The nanobody covered a patch of strands, loops and helix ends, reaching to the last residue of its target, a bacterial winged helix-turn-helix domain-containing protein. This surface offered nonpolar side chains to pack against and backbone groups available for hydrogen bonds.

Target sequence: MITQQIGENAGKIWKVIDENGVMDIPGLTKETNLDEQQILLAIGWLSREGKICHFNIDNNWKVQLIY

Starting nanobody: QVKLQQSGGGLVQPGGSLRLSCAASESLPIRNLMGWYRQAPGNQRELVATIHKNGKAYYADSVKGRFTISRDNAKNTVYLQMNNLEPGDTAVYYCNLIAPRDGGGIENYWGQGTQVTVSS

Backbone model:
């Protein structure tokens, strides 16, 4: 149940990042209607898969896909 | 392990141009992201630009419109064309490669750094 939902949410945020490019957490929240906890879990999923990288710009956490 | 060898850089006047190059020592993993970072004295290393294999690029706001990132996938080389340089662009520029690890997560590879100095 929760594991399947995390995987589905990972797919959602992947598609949003693919369409929009570099994103931050507030942007992902707005585009997906997921809360921050759901987004962070999905980011962890994508990070384990090696599909996403993280960087910090002016204390803003941003993510970008690795194709 | 992949090694990144940088070239280019130097001293220029404001308004000048420089081109940086960075070549990987061996074939890149299928999934990867190349880019450039910079670090001025007393500051943290900051992202300048990234580029995917398909040519899709991202730029920091501070360089957008002045810098152009490109890559030659056949040569495993990334370039940074820097136009209309300003004193604020003075920094050590680092080439970056990001790729997945076999055991999960990602690895960062860094070039040796190239000094760029813009002085009036």
């Amino acid at each position: 149940m929760i594991t399947q939902q995390i995987g589905e949410n990972a797919g959602k945020i992947w598609k949003v990042i693919d369409e929009n490019g570099v994103m931050d957490i507030p942007g992902l929240t707005k585009e997906t209607n997921l809360d921050e906890q759901q987004i962070l879990l999905a980011i962890g999923w994508l990070s384990r898969e090696g599909k996403i990288c993280h960087f910090n710009i002016d204390n803003n956490w941003k993510v970008q896909l690795i194709y | 392990q992949v090694k990144l060898q940088q070239s280019g850089g130097g001293l220029v006047q404001p308004g000048g141009s420089l081109r940086l190059s960075c070549a990987a020592s061996e074939s890149l993993p299928i999934r990867n992201l190349m880019g450039w970072y910079r670090q001025a004295p007393g500051n943290q290393r900051e992202l300048v630009a990234t580029i995917h294999k398909n040519g899709k690029a991202y730029y920091a706001d501070s360089v957008k419109g002045r810098f152009t990132i490109s890559r030659d996938n056949a040569k495993n080389t990334v370039y940074l064309q820097m136009n209309n340089l300003e004193p604020g662009d003075t920094a050590v520029y680092y080439c970056n490669l990001i790729a997945p690890r076999d055991g999960g997560g990602i690895e960062n590879y860094w070039g040796q750094g190239t000094q760029v100095t813009v002085s009036s």

Numbering is sequential along each chain, with no antibody scheme, and residues belong to the nanobody unless marked as the target's. At the start, the first binding loop, CDR1, lay against target I66 and Y67. CDR2 reached target D18, V22 and Q64, while CDR3 met target R48, G50 and C53. All structures and effects on binding came from computation rather than measurement. Each mutant was compared with its parent, the best design up to that point.

## Mutant 1: N32P/Y58A/G104R

What N32P/Y58A/G104R did to predicted binding was weaken it. In the parent, N32 made a backbone hydrogen bond with target Y67, Y58 rested on target V22, and G104 grazed target R48. The mutant could not be placed reliably. Proline restricts the backbone and alanine offers little packing surface, but no single swap could be blamed. The parent was kept.

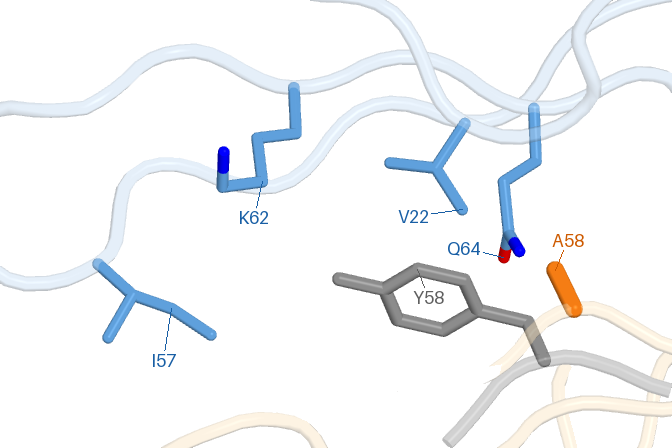
Y58A near target V22, I57, K62 and Q64, with the old side chain in gray, the new one in orange and target residues in blue. Each close-up shows one of several predicted models, with close polar atoms joined by dashes; the text goes by what most predictions agree on, which may be fewer bonds.

## Mutant 2: K56N

Engineered into the parent, K56N loosened modelled binding. The lysine, in CDR2, had donated a hydrogen bond to the backbone of target D18. The shorter asparagine may have been unable to reach a contact useful to this parent, though the mutant gave no dependable structure to check. The swap was dropped.

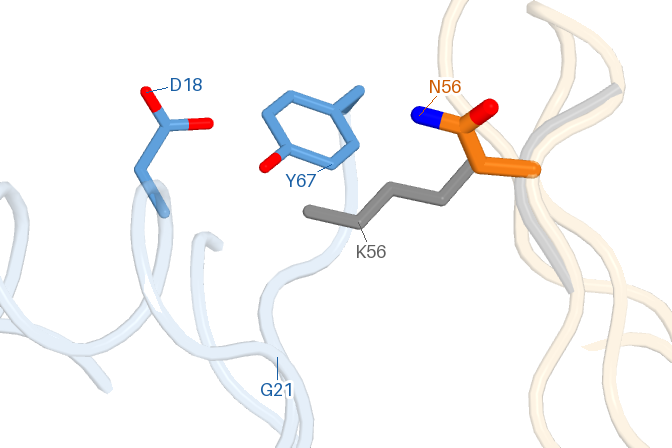
K56N laid onto the parent's pose, near target D18, G21 and Y67.

## Mutant 3: Y58W/I98L/G103F

The model said Y58W/I98L/G103F left the interface about as strong as before. W58 kept target V22 and added target I57, whereas L98 kept target C53 but lost target I66. F103 retained the bond to target R48, which needed only its backbone. Elsewhere, L33 lost its contact with target Q64, and G105 its bond to target R48. Gains and losses may have cancelled, and the parent stayed.

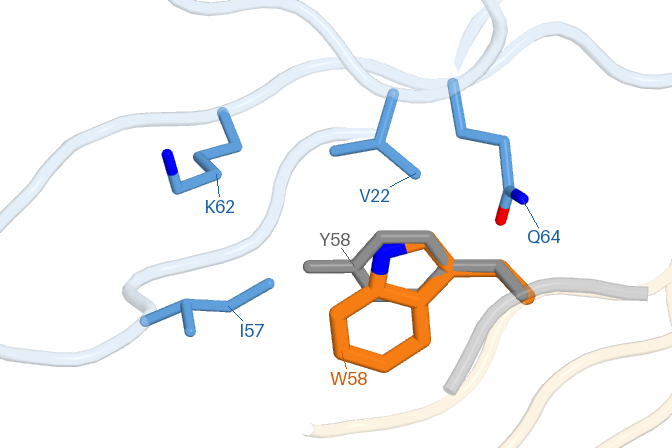
Y58W beside target V22, I57, K62 and Q64.

## Mutant 4: N32W

N32W probably made little difference to binding, according to the prediction. This CDR1 position bonded to target Y67 backbone to backbone, which tryptophan did just as asparagine had. H52 gained a bond to the backbone of target L65, while I106 came off target I66. A main-chain contact can often survive a very different side chain. The swap was not carried forward.

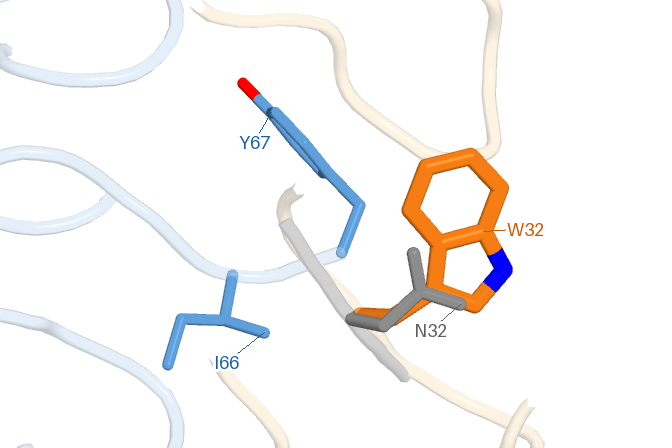
N32W beside target I66 and Y67.

## Mutant 5: H52L/K53I/Y58N

Carrying H52L/K53I/Y58N, the nanobody was expected to bind less readily. H52 had hydrogen-bonded to target Q64 and leaned on target Y67, which K53 only brushed, and Y58 had covered target V22. Leucine cannot make a side-chain hydrogen bond, and asparagine is a poor partner for valine. Either could have hurt, but no trustworthy pose emerged, and these CDR2 swaps were discarded.

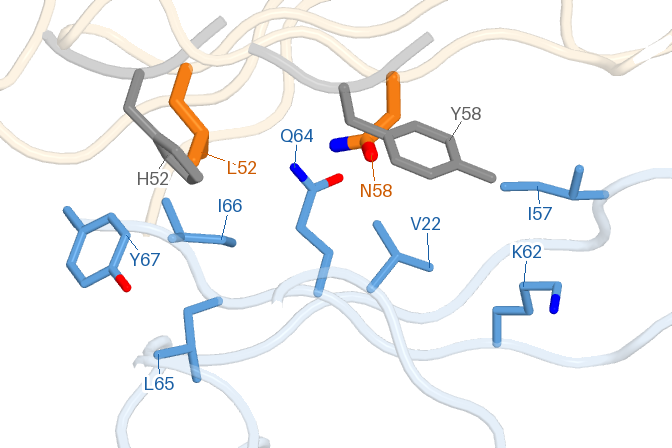
H52L and Y58N among target residues including V22, I57, Q64 and Y67.

## Mutant 6: H52N/Y58L

The computed effect of H52N/Y58L was to strengthen binding greatly. N52 gave up histidine's contacts with target Q64 and bonded to the backbone of target L65, still resting on target Y67. Where tyrosine had packed against target V22, L58 nestled among target V22, F55, I57 and K62. A branched aliphatic side chain plausibly suited this largely nonpolar patch, although neither swap was tested alone.

K53 and N54 also settled against target Y67, and K56 exchanged its bond to target D18 for packing against target G21. R31 lost touch with target K51, and I98 with target I66. This mutant became the parent.

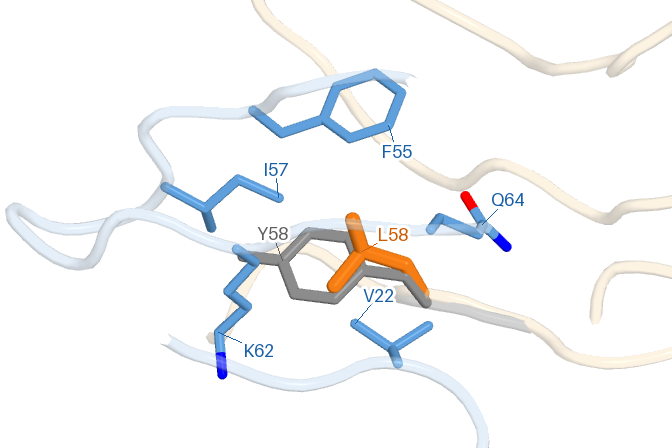
Y58L with the old binder laid onto the new pose, beside target V22, F55, I57, K62 and Q64.

## Mutant 7: K53S

Introduced into the new parent, K53S sharply loosened predicted binding. Serine made a hydrogen bond to the backbone of target Y67, but lysine's packing against that residue disappeared. So did the bonds from R31 to the backbone of target G50 and I66, and the contact of K56 with target G21. Positive charges also drew together, R31 near target K51 and nanobody K64 near target K62. The new bond apparently could not pay for all this, and K53 was retained.

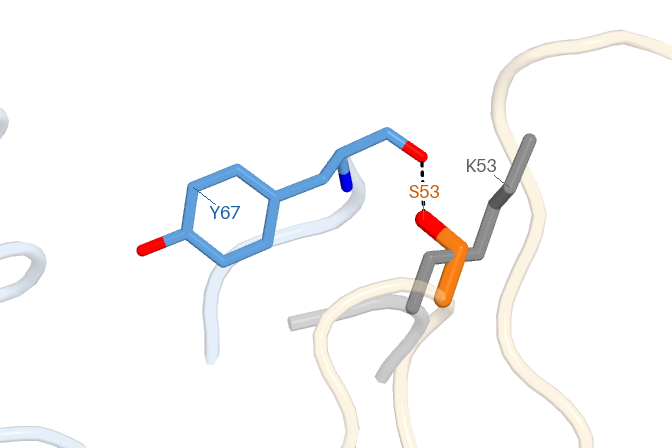
K53S beside target Y67.

## Mutant 8: I51R/G104D

In the model, I51R/G104D weakened the interface severely. I51 had only skimmed target Q64, as G104 had target R48, and the mutant had no reliable placement, so the contacts did not explain the result. Position 51 usually faces a nanobody's core, where a charge could be disruptive. The parent stood.

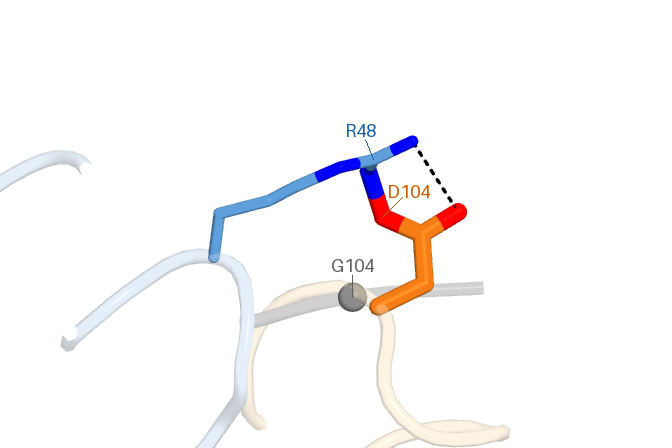
G104D beside target R48.

## Mutant 9: K56H/G105P/I106R

K56H/G105P/I106R was predicted to make no real difference to binding. H56 kept the contact with target G21 and the backbone bond to target Q64, and added packing against target D18 and Y67. Positions 105 and 106 in CDR3 had little hold on the target before or after. Among other shifts, P100 reached target I66, while N32 lost its bond to target Y67 and L47 left target I57. The added packing brought no net benefit, and the swaps were left behind.

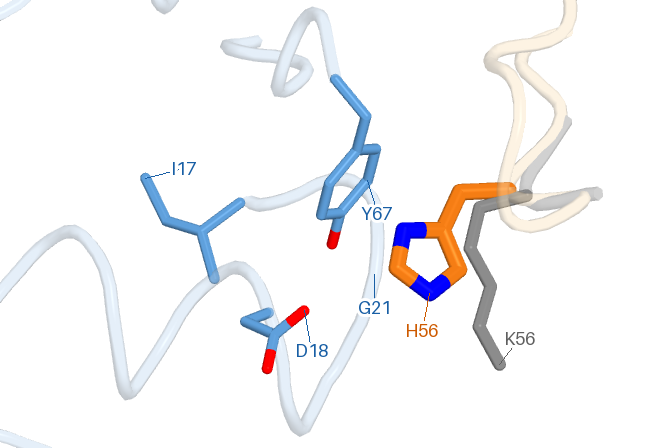
K56H near target I17, D18, G21 and Y67.

## Mutant 10: G105A

With G105A, the modelled nanobody bound much as before. Glycine had lightly touched target S47, R48 and G50, and alanine made no lasting contact. Other contacts shuffled: P100 gained target I66, for example, while L58 lost target I57 and G103 its bond to target R48. Position 105 seemed to contribute little directly, and the parent was unchanged.

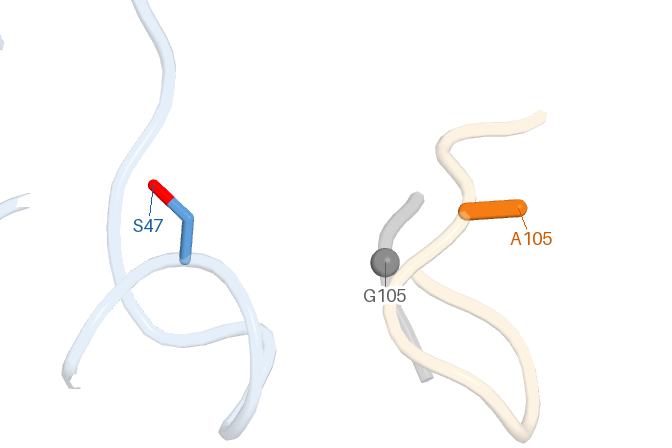
G105A near target S47.

## Mutant 11: R31K/T50I

What R31K/T50I did to computed binding was weaken it drastically. R31 had bonded to the backbone of target G50 and I66 while lying against target Y67. T50 had touched target F55 and bonded to target Q64. Lysine bridges separate acceptors less easily than arginine, and isoleucine lacks threonine's hydroxyl. Either loss was a plausible cause, but the mutant's pose was uncertain. Neither swap was kept.

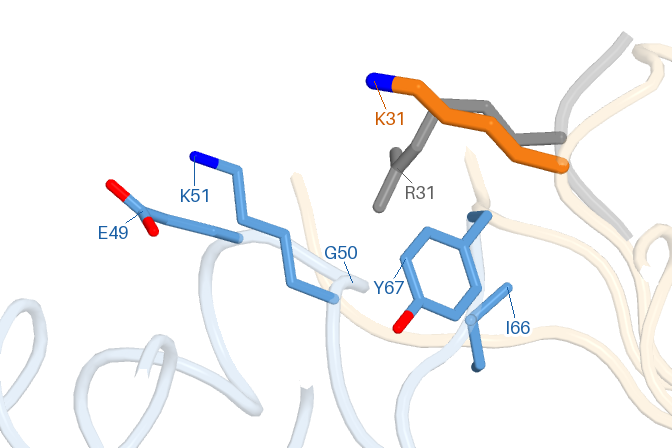
R31K near target E49, G50, K51, I66 and Y67.

## Mutant 12: A57G/L58K/P100I

Built into the parent, A57G/L58K/P100I greatly loosened predicted binding. A57 had been marginal to the interface, but L58 had filled the patch around target V22, F55 and I57, and P100 had rested on target G50. No convincing complex was found. A charge in the nonpolar patch may have been costly, as may the extra loop flexibility from adding glycine and removing proline. The parent remained.

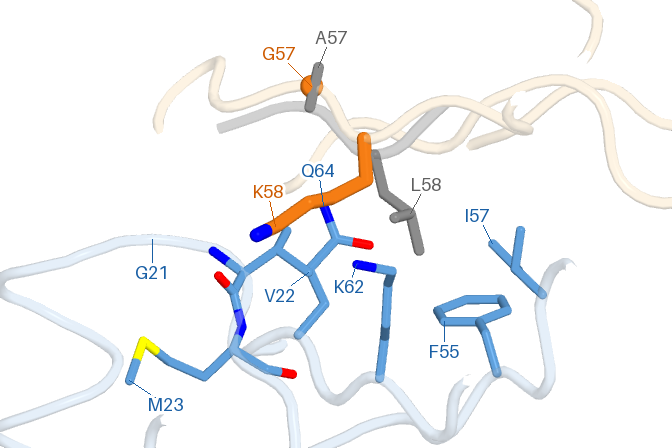
L58K and A57G laid onto the parent's pose, near target residues including V22, F55, I57 and K62.

## Mutant 13: L33I/N54G

The model indicated that L33I/N54G left the interface far weaker. L33 in CDR1 had packed against target Q64 and I66, and N54 in CDR2 against target Y67. Isoleucine moves a branch closer to the backbone, while glycine removes the side chain altogether. The mutant could not be positioned with confidence, and this pair alone could not separate the effects. It was set aside.

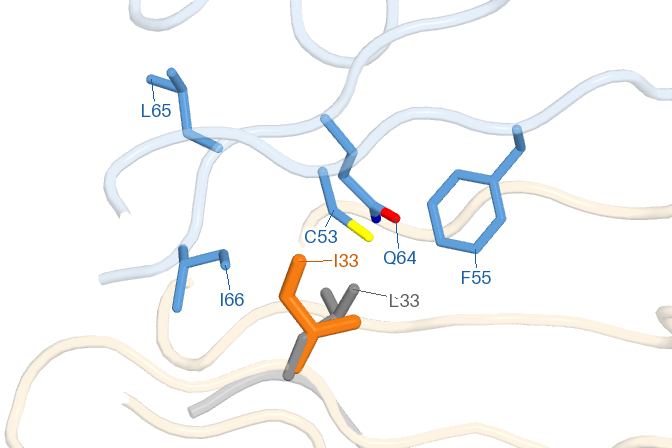
L33I laid onto the parent's pose, near target C53, F55, Q64, L65 and I66.

## Mutant 14: L58F

L58F was expected to impair binding heavily. Phenylalanine still touched target V22, I57 and K62, but lost target F55, and the pose shifted. The bonds from N52 to target L65 and from R31 to target G50 broke, and L47 left target I57. Tyrosine and tryptophan at 58 had also missed target F55, suggesting that rigid rings fitted this patch less well than leucine. L58 stayed.

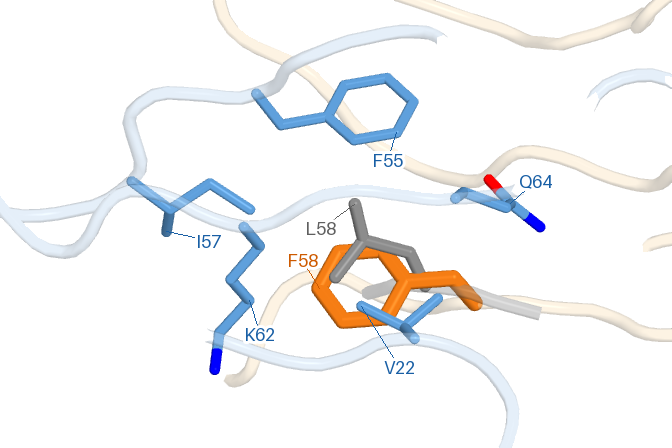
L58F among target V22, F55, I57, K62 and Q64.

## Mutant 15: N54R/K56G/G105E

Given N54R/K56G/G105E, the nanobody was predicted to bind more readily. R54 preserved the packing against target Y67 and added a salt bridge to target D18. G56 lost lysine's contact with target G21 but kept the backbone bond to target Q64, and E105 found no steady partner. P100 gained target I66, while G103 released target R48. The salt bridge was an attractive explanation, though the swaps were not separated. All three passed into the new parent.

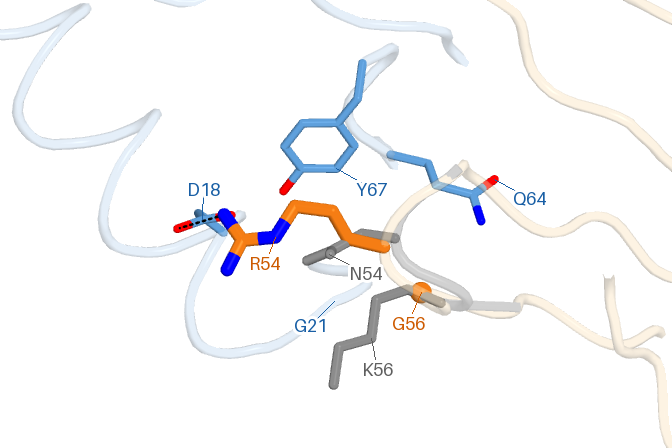
N54R and K56G near target D18, G21, Q64 and Y67.

## Mutant 16: L33I

The effect of L33I alone was to strengthen modelled binding. In this parent, leucine touched target C53, F55, Q64 and I66, of which isoleucine kept only Q64 and I66. The gains lay in the framework, where A60 met target I57 and the backbone of D61 bonded to target D58, so the altered branching perhaps let the nanobody seat differently. The setback with L33I/N54G therefore probably reflected N54G or the different parent. This mutant became the parent.

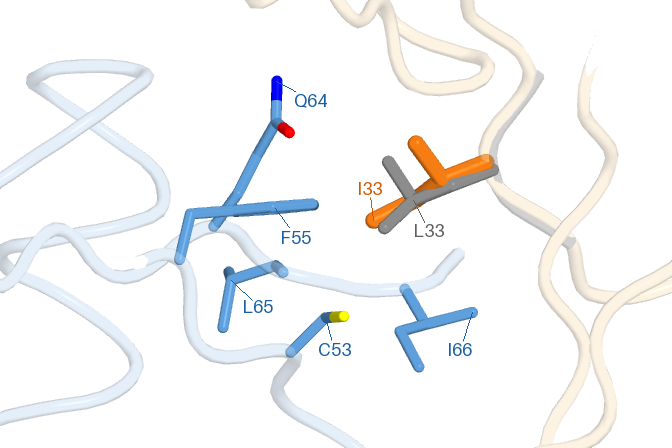
L33I beside target C53, F55, Q64, L65 and I66.

## Mutant 17: N52L/R54V/G104Q

Engineered into that parent, N52L/R54V/G104Q loosened computed binding by a wide margin. Leucine could not reproduce the side-chain bond from N52 to target L65, nor valine the salt bridge from R54 to target D18. G104 had merely grazed target S47 and R48. Losing polar contacts in CDR2 was a likely cause, but there was no reliable structure to confirm it. The swaps were dropped.

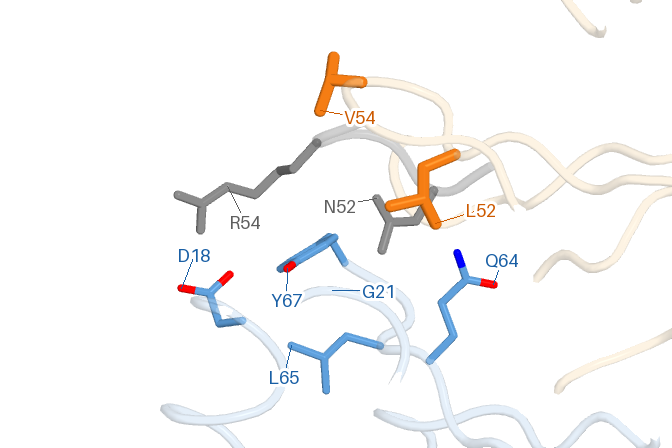
N52L and R54V near target D18, G21, Q64, L65 and Y67.

## What the target favored

The best design carried L33I/H52N/N54R/K56G/Y58L/G105E. It was predicted to bind far better than the starting nanobody, and its interface was modelled with confidence.

Final nanobody: QVKLQQSGGGLVQPGGSLRLSCAASESLPIRNIMGWYRQAPGNQRELVATINKRGGALYADSVKGRFTISRDNAKNTVYLQMNNLEPGDTAVYYCNLIAPRDGGEIENYWGQGTQVTVSS

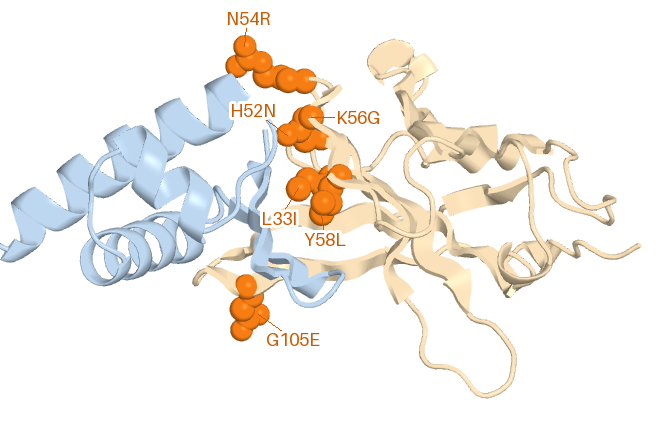
The whole final complex, with the target in pale blue, the nanobody in pale orange and the side chains that differ from the start as orange spheres.

The predictions favored close nonpolar packing over target V22, F55 and I57, with leucine at 58 supported by L47, T50 and A60. Shape appeared to matter as much as hydrophobicity: leucine outdid phenylalanine at 58, and isoleucine outdid leucine at 33 in the final background. I98 and P100 extended the packing to target C53, G50 and I66.

Around the target's C-terminal end, the favored design offered polar groups to the target's backbone, through arginine at 31 and asparagine at 52, while threonine at 50 bonded to target Q64. Long, positively charged side chains at 53 and 54 lay against target Y67, with R54 also reaching target D18.

Positions 32 and 56 contributed through their backbones and accepted some substitutions, and 105 was permissive. The clearest swaps for a designer to avoid, by these predictions, were serine at 53, phenylalanine at 58 and, in the starting design, asparagine at 56. Combined swaps gave less certain warnings against proline at 32, leucine at 52, glycine or valine at 54, a charge at 51 or 58, and disturbing R31 and T50.